# Mutating an antibody against RteC

The target is the RteC protein of Bacteroides, possibly just one domain of it.

Target sequence: MNNTIIIAQRAYDCTSVSVNNISRACKEIQEFFLHCNNITELCNSMDTPTICNVLSLLLAGNLSLVKDLSLGKRTELEDAFQILLSDILLNAKKCGIMAQRIGEMTARAKK

Starting antibody variable domains: VH: QVQLVESGAEVKKPGSSVKVSCKASGGSLNLHYISWVRQAPGRGLEWMGRFLPIPGTANYAQNFPGRVTITADKSTSTVYMELRSLTSDDTAVYYCARENKGVGFDVWGQGTMVTVSS VL: AIRMTQSPSTLSASVGDRVTITCRASQTISRWLAWYQQKPGKAPKLLIYDVDSLQSGVPSRFSGSGSGTEFTLTISSLQPDDFATYYCQQIDSSGLTTFGQGTRLEIK

A model of the two together, with the target as the first chain:
């Protein structure tokens, strides 16, 4: 997985995106999810300002990065969007597996 | 392969309103900003506003204060622009246009001529 | 609102010429800038978006460049089909859009 994304010749660390940042970003795009079948369709349905807002929310938890991100090409922003969402999905699967195992261990202890 | 088809030409009197429709074929408009742009005869392009049917966000140009409303019918993929309190200065061709995902208008309607005269 | 000023207002050129049209913003803007070609009686046609990205189906002789307040459209070798009016367009972070006043490209 790529731990760094490059937009407009600036590097952004995406090693760990917080749950709060994910929640803020999802709120911004939730209506689009209802009408898209995959990440590519979702990305293609959003204008560039919206992608910049979502990326800033994911990376910083607020819109402070939008001015700098807006200097990036559409293709750079699309690639970053797909990378970050893919990493979020992978991390959610890891958390789900761990939560399942913790539940199994807890059930055994009660017996 | 999305096409935008606008409603027919209109002749209006000063003080009245006009409502122009823009219907998509070959795709949905629901997740795309649709802008309205007008052009008076022999003049340049003037942006009027845009509307995103989902979630229902609008932005309007400041030089039409309170005169423009853009709405949509999501079930028919149709966007409407209403311009109120018409004057002869509003005589123009009115275009609808779909925003390209890269911040440009890649699909345009054929234009609707609106003539305002007494 | 951000003003976009094009120069020149009218440009006379011959087939084969290299043509440059400039669009200047009243303040620093992002990469959300596009160029359009319009022929009489027709809707505008998108040429360039994101400053320098070529729209599908547009000949490679068209190119865009610029940043900050100054942006250019270049036609490397003018063809007969290129005589038209050209507009730049920007959108800001609030969704407000501004067109330049246009540049009419004529046969010399």
């Amino acid at each position: 997985m790529n731990n760094t994304i490059i937009i407009a010749q600036r590097a952004y660390d995406c090693t760990s995106v917080s749950v709060n940042n994910i929640s803020r970003a999802c709120k911004e795009i939730q209506e689009f999810f209802l009408h898209c079948n995959n990440i590519t369709e979702l990305c293609n349905s959003m204008d560039t300002p919206t992608i910049c807002n979502v990326l800033s929310l994911l990376l910083a938890g607020n819109l402070s990065l939008v001015k700098d991100l807006s200097l990036g090409k559409r293709t750079e922003l699309e690639d970053a969007f797909q990378i970050l969402l893919s990493d979020i999905l992978l991390n959610a699967k890891k958390c789900g597996i761990m939560a399942q195992r913790i539940g199994e261990m807890t059930a055994r202890a009660k017996k | 392969q999305v096409q935008l088809v606008e409603s027919g030409a209109e002749v209006k009197k000063p003080g009245s309103s006009v409502k122009v429709s823009c219907k998509a074929s070959g795709g949905s408009l629901n997740l795309h900003y649709i802008s309205w742009v007008r052009q008076a005869p022999g003049r340049g392009l003037e942006w009027m506003g845009r509307f995103l049917p989902i979630p229902g966000t609008a932005n309007y140009a400041q030089n039409f204060p309170g005169r423009v409303t853009i709405t949509a019918d999501k079930s028919t993929s149709t966007v409407y622009m209403e311009l109120r309190s018409l004057t002869s200065d509003d005589t123009a061709v009115y275009y609808c246009a779909r925003e390209n995902k890269g911040v440009g208008f890649d699909v345009w309607g054929q234009g609707t001529m609106v003539t305002v005269s007494s | 609102a951000i003003r976009m000023t094009q120069s020149p207002s009218t440009l006379s050129a011959s087939v084969g010429d290299r043509v440059t049209i400039t669009c200047r913003a009243s303040q620093t803007i992002s990469r959300w800038l596009a160029w359009y070609q319009q022929k009489p009686g027709k809707a505008p046609k998108l040429l360039i978006y994101d400053v320098d990205s070529l729209q599908s189906g547009v000949p490679s002789r068209f190119s865009g460049s610029g940043s900050g307040t100054e942006f250019t459209l270049t036609i490397s070798s003018l063809q007969p089909d290129d005589f038209a009016t050209y507009y730049c367009q920007q959108i800001d972070s609030s969704g407000l859009t501004t067109f330049g006043q246009g540049t009419r490209l004529e046969i010399k």

The site is mostly helical, with loop residues at Met46, Asp47, Gly72 and Lys73. Antibody residues carry H: (heavy) or L: (light), and target residues have no prefix. Numbering runs sequentially along each chain. Every structure and outcome here comes from a prediction model, with nothing measured in a lab.

## Round 1: H:L31Q and H:E99Y

Problem: H:Leu31 packs against Phe32, His35 and Ser45, while H:Glu99 sits near the like-charged Asp47. How do glutamine and tyrosine fare in their places?

Solution: The variant scores below the starting design. The model cannot place it confidently, so contacts cannot identify the responsible mutation.

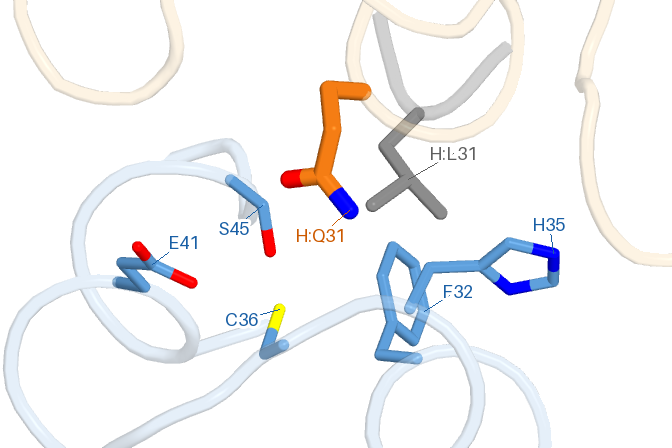
H:L31Q, overlaid on the earlier pose, near Phe32, His35 and Ser45, with the old side chain gray, the new orange and target residues blue. These views use one predicted model apiece and draw its polar contacts as dashes; the text goes by what most predictions agree on, which may be fewer bonds.

## Round 2: H:L31V and H:G102A

Problem: H:Leu31 becomes valine, and H:Gly102, which grazes Thr48 and Arg74, becomes alanine. What follows?

Solution: This pair also comes out behind in the prediction, without a reliable pose. Valine may lack reach, or alanine may constrain the loop.

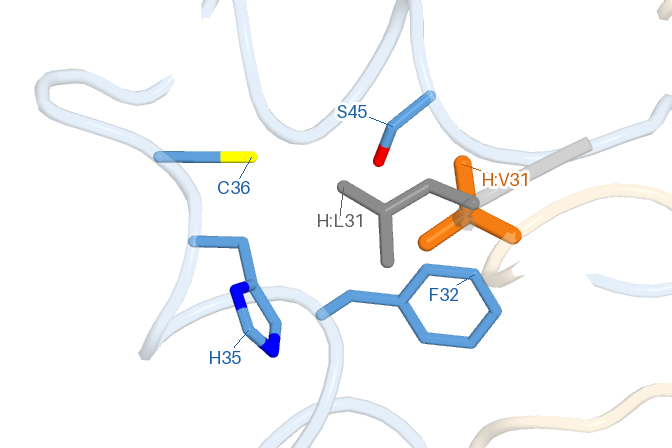
H:L31V beside Phe32, His35 and Ser45.

## Round 3: H:K101D

Problem: H:Lys101 hydrogen-bonds to Asn44, forms a salt bridge with Glu78, and bonds through its backbone to Thr48 and Arg74. What does aspartate do here?

Solution: Binding is less likely, by the model, and the pose is uncertain. A short, acidic side chain probably suits the neighborhood of Glu78 poorly.

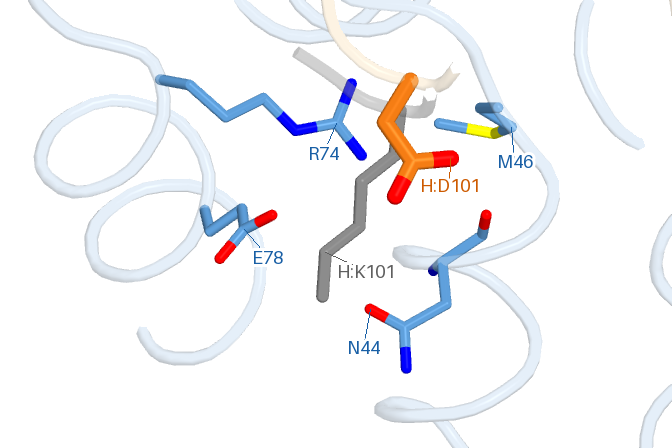
H:K101D with Asn44, Arg74 and Glu78.

## Round 4: L:S30G

Problem: L:Ser30 rests against Ser70. What happens without its side chain?

Solution: The variant scores above the start and becomes the running best. Glycine only brushes Ser70 and Leu71, and L:Asp50 loses its hydrogen bond to the Arg74 backbone. The contacts do not explain the gain, though glycine may let the loop settle more comfortably.

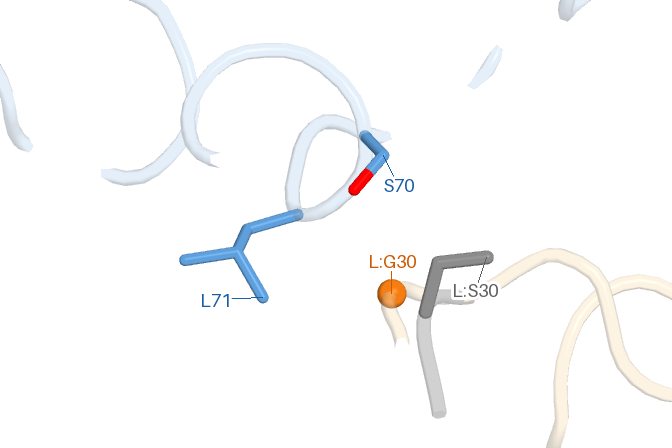
L:S30G beside Ser70 and Leu71.

## Round 5: H:I54V

Problem: H:Ile54 packs against His35. Does the smaller valine change anything?

Solution: The prediction is about level, so isoleucine stays. Valine touches Glu31 instead, apparently an even trade.

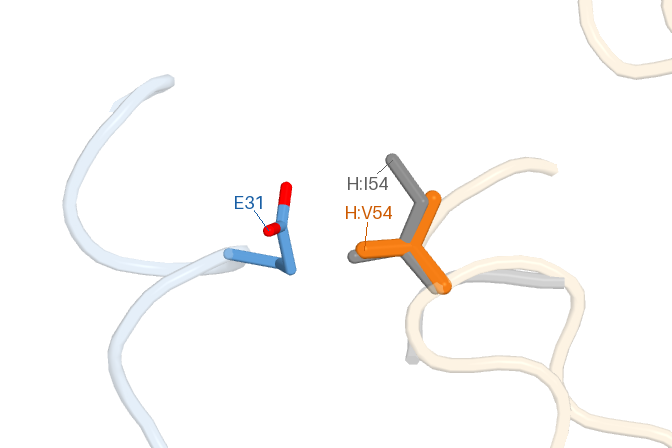
H:I54V near Glu31, with the old binder overlaid on the new pose.

## Round 6: H:N100P

Problem: H:Asn100 has no consistent target contact. How does proline fare?

Solution: It scores below the running best. Proline barely reaches Asn44, while H:Ile54 gains contact with Phe32 and L:Asp50 regains its Arg74 bond. Those additions do not explain the decline; proline's ring may restrict the loop unfavorably.

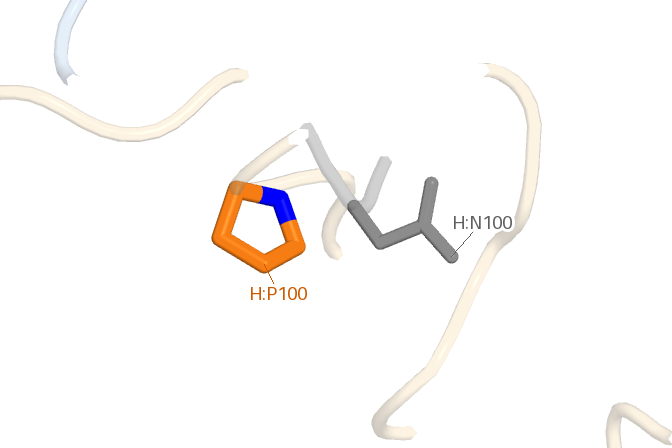
H:N100P, with no target residue close enough to draw.

## Round 7: H:E99Q and L:I29V

Problem: H:Glu99 lies near Asp47, and L:Ile29 grazes Leu71. What comes of substituting glutamine and valine?

Solution: The pair comes out far ahead in the prediction, and both mutations join the running best. H:Gln99 hydrogen-bonds to Asp47, while L:Val29 just brushes Ser70. Relief of charge repulsion is a plausible cause, but neither mutation is tested alone.

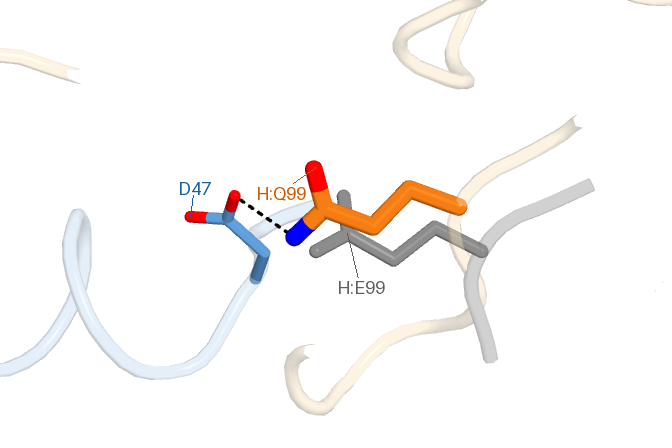
H:E99Q beside Asp47.

## Round 8: H:K101Y and L:R31N

Problem: H:Lys101 now touches Asn44 and Ser45, with hydrogen bonds to Ser45, Thr48 and Arg74. L:Arg31 bonds backbone to backbone with Ser70 and lies against Leu71, Gly72 and Lys73. How do tyrosine and asparagine compare?

Solution: By the model, this variant is far less likely to bind. H:Tyr101 keeps a Thr48 backbone bond and packs on Arg74, and L:Asn31 retains only Leu71. Both positions lose hydrogen bonds, so either could be responsible.

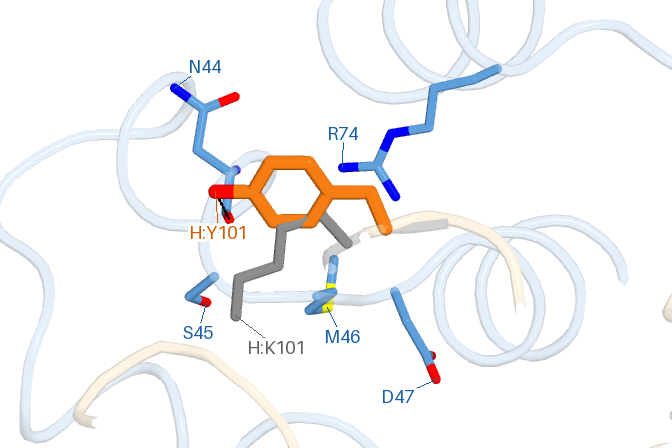
H:K101Y among Asn44, Ser45, Asp47 and Arg74.

## Round 9: H:G102S and L:W32R

Problem: H:Gly102 skims Asp47 and Thr48, while L:Trp32 covers Thr48, Pro49, Cys52, Val66 and Ser70. What do serine and arginine bring?

Solution: The score falls far below the running best. H:Ser102 makes only glancing contacts, and L:Arg32 touches Thr48 and bonds to the Ser70 and Gly72 backbones. Elsewhere, H:Gln99 loses its Asp47 bond and H:Lys101 its backbone pairing with Thr48. Arginine probably cannot replace a broad ring on this largely nonpolar patch, though serine may contribute too.

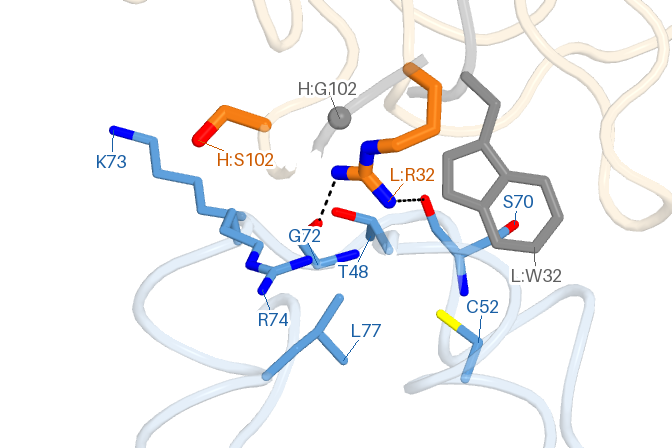
L:W32R and H:G102S near Thr48, Cys52, Ser70, Gly72 and Arg74.

## Round 10: H:K101R and L:W32Y

Problem: H:Lys101 bonds to the Ser45 backbone, and L:Trp32 spans the patch around Pro49. What is the effect of their relatives, arginine and tyrosine?

Solution: Together they come out behind in the prediction. H:Arg101 keeps backbone bonds to Thr48 and Arg74 but loses Ser45. L:Tyr32 keeps Pro49, Cys52 and Ser70 but misses Thr48 and Val66. Shape may matter at either position, beyond charge or aromaticity.

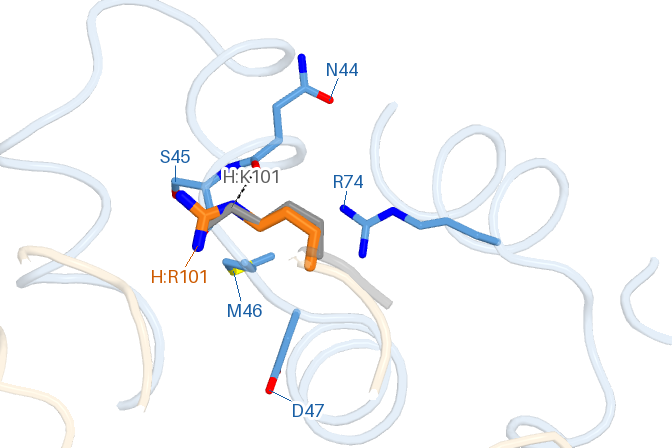
H:K101R among Asn44, Ser45, Asp47 and Arg74.

## Round 11: L:G30S

Problem: L:Gly30 lightly touches Ser70 and Leu71. What if serine returns?

Solution: The reversion scores far below the running best. Serine packs against Ser70 again, but H:Lys101 loses its backbone pairing with Thr48, and L:Thr28 leaves Lys67. This suggests that even a small side chain here shifts the wider fit.

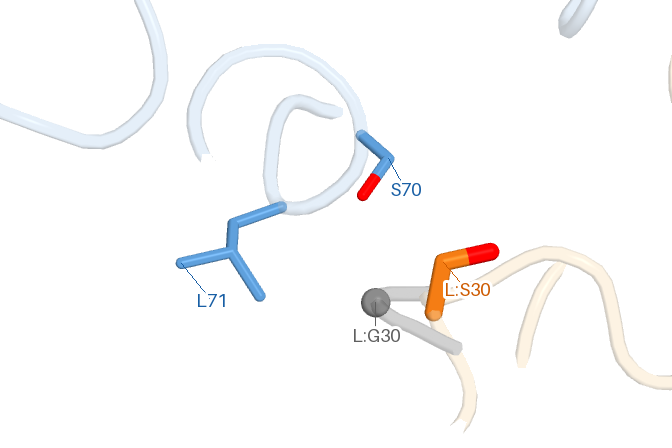
L:G30S beside Ser70 and Leu71.

## Round 12: H:I54V

Problem: H:Ile54 touches His35. How does valine do in the current running best?

Solution: The two score about the same, and isoleucine remains. Valine also reaches His35, so the extra carbon seems dispensable.

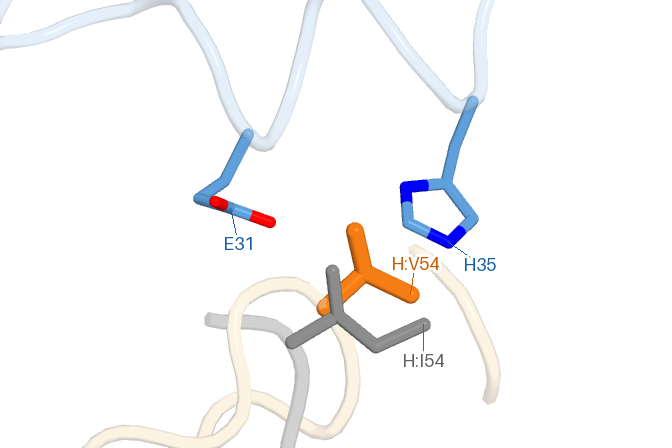
H:I54V with Glu31 and His35.

## Round 13: H:P55K

Problem: H:Pro55 lies against Glu31 and Phe32. What does lysine do there?

Solution: The variant is more likely to bind, by the model, and becomes the running best. Lysine keeps both contacts, adding a salt bridge to Glu31 and a hydrogen bond to the Glu28 backbone. A long, positive side chain plausibly complements this acidic stretch of helix.

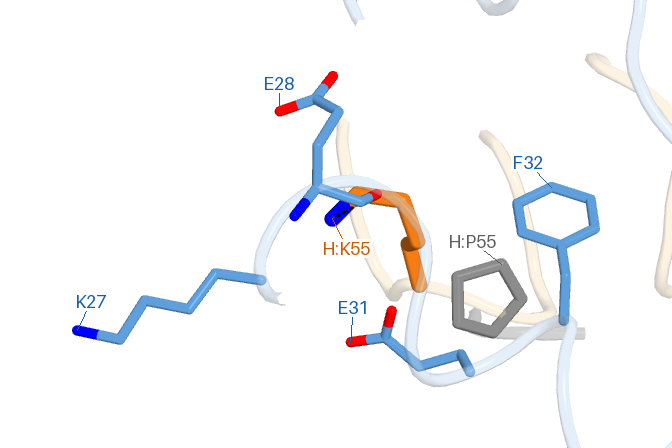
H:P55K with Glu28, Glu31 and Phe32.

## Round 14: L:R31L

Problem: L:Arg31 pairs its backbone with Ser70 and packs against Leu71 and Lys73. How does leucine compare?

Solution: The prediction shows a near tie, and arginine stays. Leucine preserves all three contacts, and L:Asp52 gains a salt bridge to Lys73. Backbone bonding and packing seem to matter more here than charge.

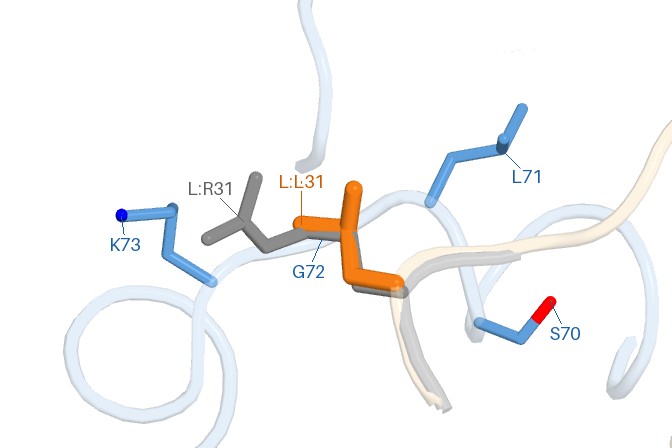
L:R31L alongside Ser70, Leu71 and Lys73.

## Round 15: H:Q99L

Problem: H:Gln99 hydrogen-bonds to Asp47. What happens with nonpolar leucine?

Solution: The score hardly changes, and glutamine is kept. Leucine simply packs against Asp47. Avoiding a negative charge may therefore count for more than making the hydrogen bond.

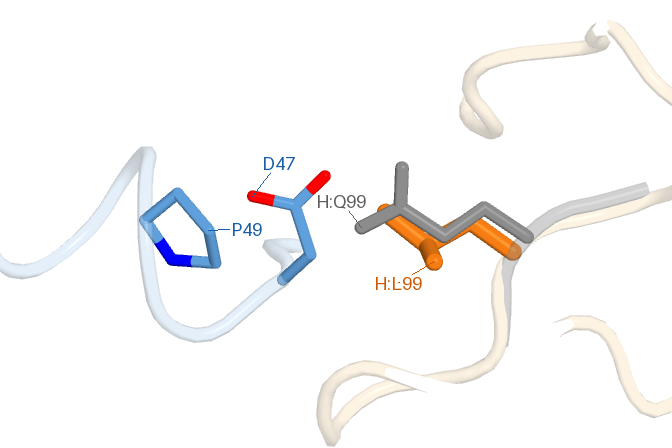
H:Q99L near Asp47 and Pro49.

## Round 16: L:S93H

Problem: L:Ser93 touches Val66. Does histidine make a difference?

Solution: It comes out roughly even in the prediction, so serine remains. Histidine only grazes Val66, suggesting that this contact contributes little.

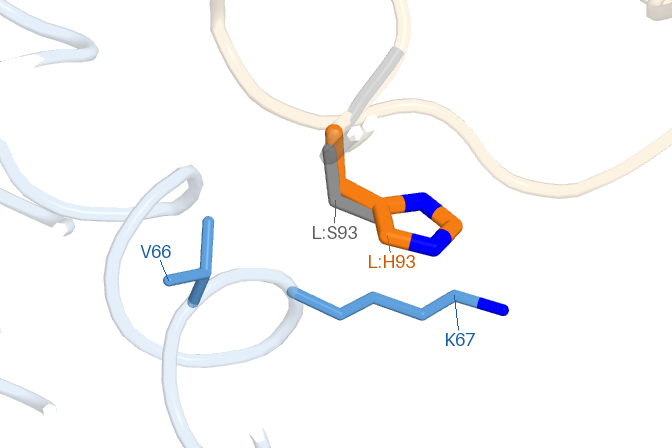
L:S93H near Val66 and Lys67.

## Round 17: H:I54F

Problem: H:Ile54 now packs against Glu31, Phe32 and His35. How does phenylalanine fare?

Solution: It lands far behind in the prediction. The ring touches Phe32, His35 and Ser45, but H:Lys55 loses its bonds to Glu28 and Glu31, and H:Lys101 its bond to Ser45. Since valine is tolerated, the extra bulk probably displaces neighboring contacts.

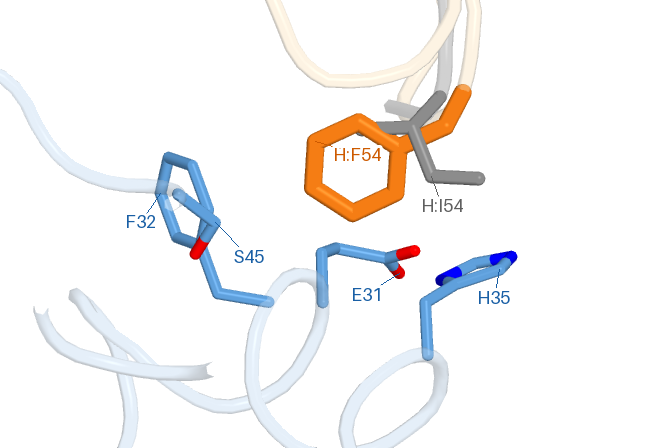
H:I54F with Glu31, Phe32, His35 and Ser45, the old binder overlaid on the new pose.

## What the predictions favor

The best design overall comes from round 13 and carries H:P55K, H:E99Q, L:I29V and L:S30G. It scores far above the start, with a confidently predicted interface.

Final sequences: VH: QVQLVESGAEVKKPGSSVKVSCKASGGSLNLHYISWVRQAPGRGLEWMGRFLPIKGTANYAQNFPGRVTITADKSTSTVYMELRSLTSDDTAVYYCARQNKGVGFDVWGQGTMVTVSS VL: AIRMTQSPSTLSASVGDRVTITCRASQTVGRWLAWYQQKPGKAPKLLIYDVDSLQSGVPSRFSGSGSGTEFTLTISSLQPDDFATYYCQQIDSSGLTTFGQGTRLEIK

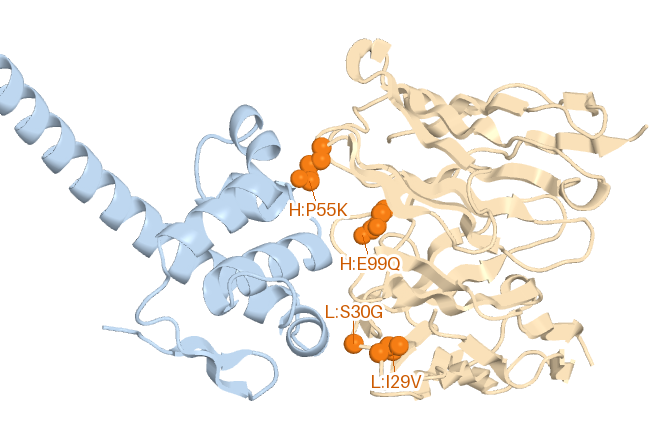
The final complex, with the target pale blue, the binder pale orange and the changed side chains as orange spheres.

On the heavy chain, the predictions favor lysine at H:55 facing Glu31, a modest aliphatic residue at H:54, and uncharged glutamine or leucine at H:99 beside Asp47. H:Lys101 bonds to Ser45, Thr48 and Arg74, and no variant replacing it scores as well.

On the light chain, they favor glycine at L:30 and a residue at L:31, arginine or leucine, that preserves the Ser70 backbone bond. L:Trp32 covers the patch around Pro49 and Cys52, and H:Leu31 meets Phe32 and His35. Both look worth keeping, though each is only replaced alongside another mutation.

The model disfavors phenylalanine at H:54, proline at H:100, aspartate at H:101 and serine at L:30, and an acidic residue next to Asp47 is probably best avoided.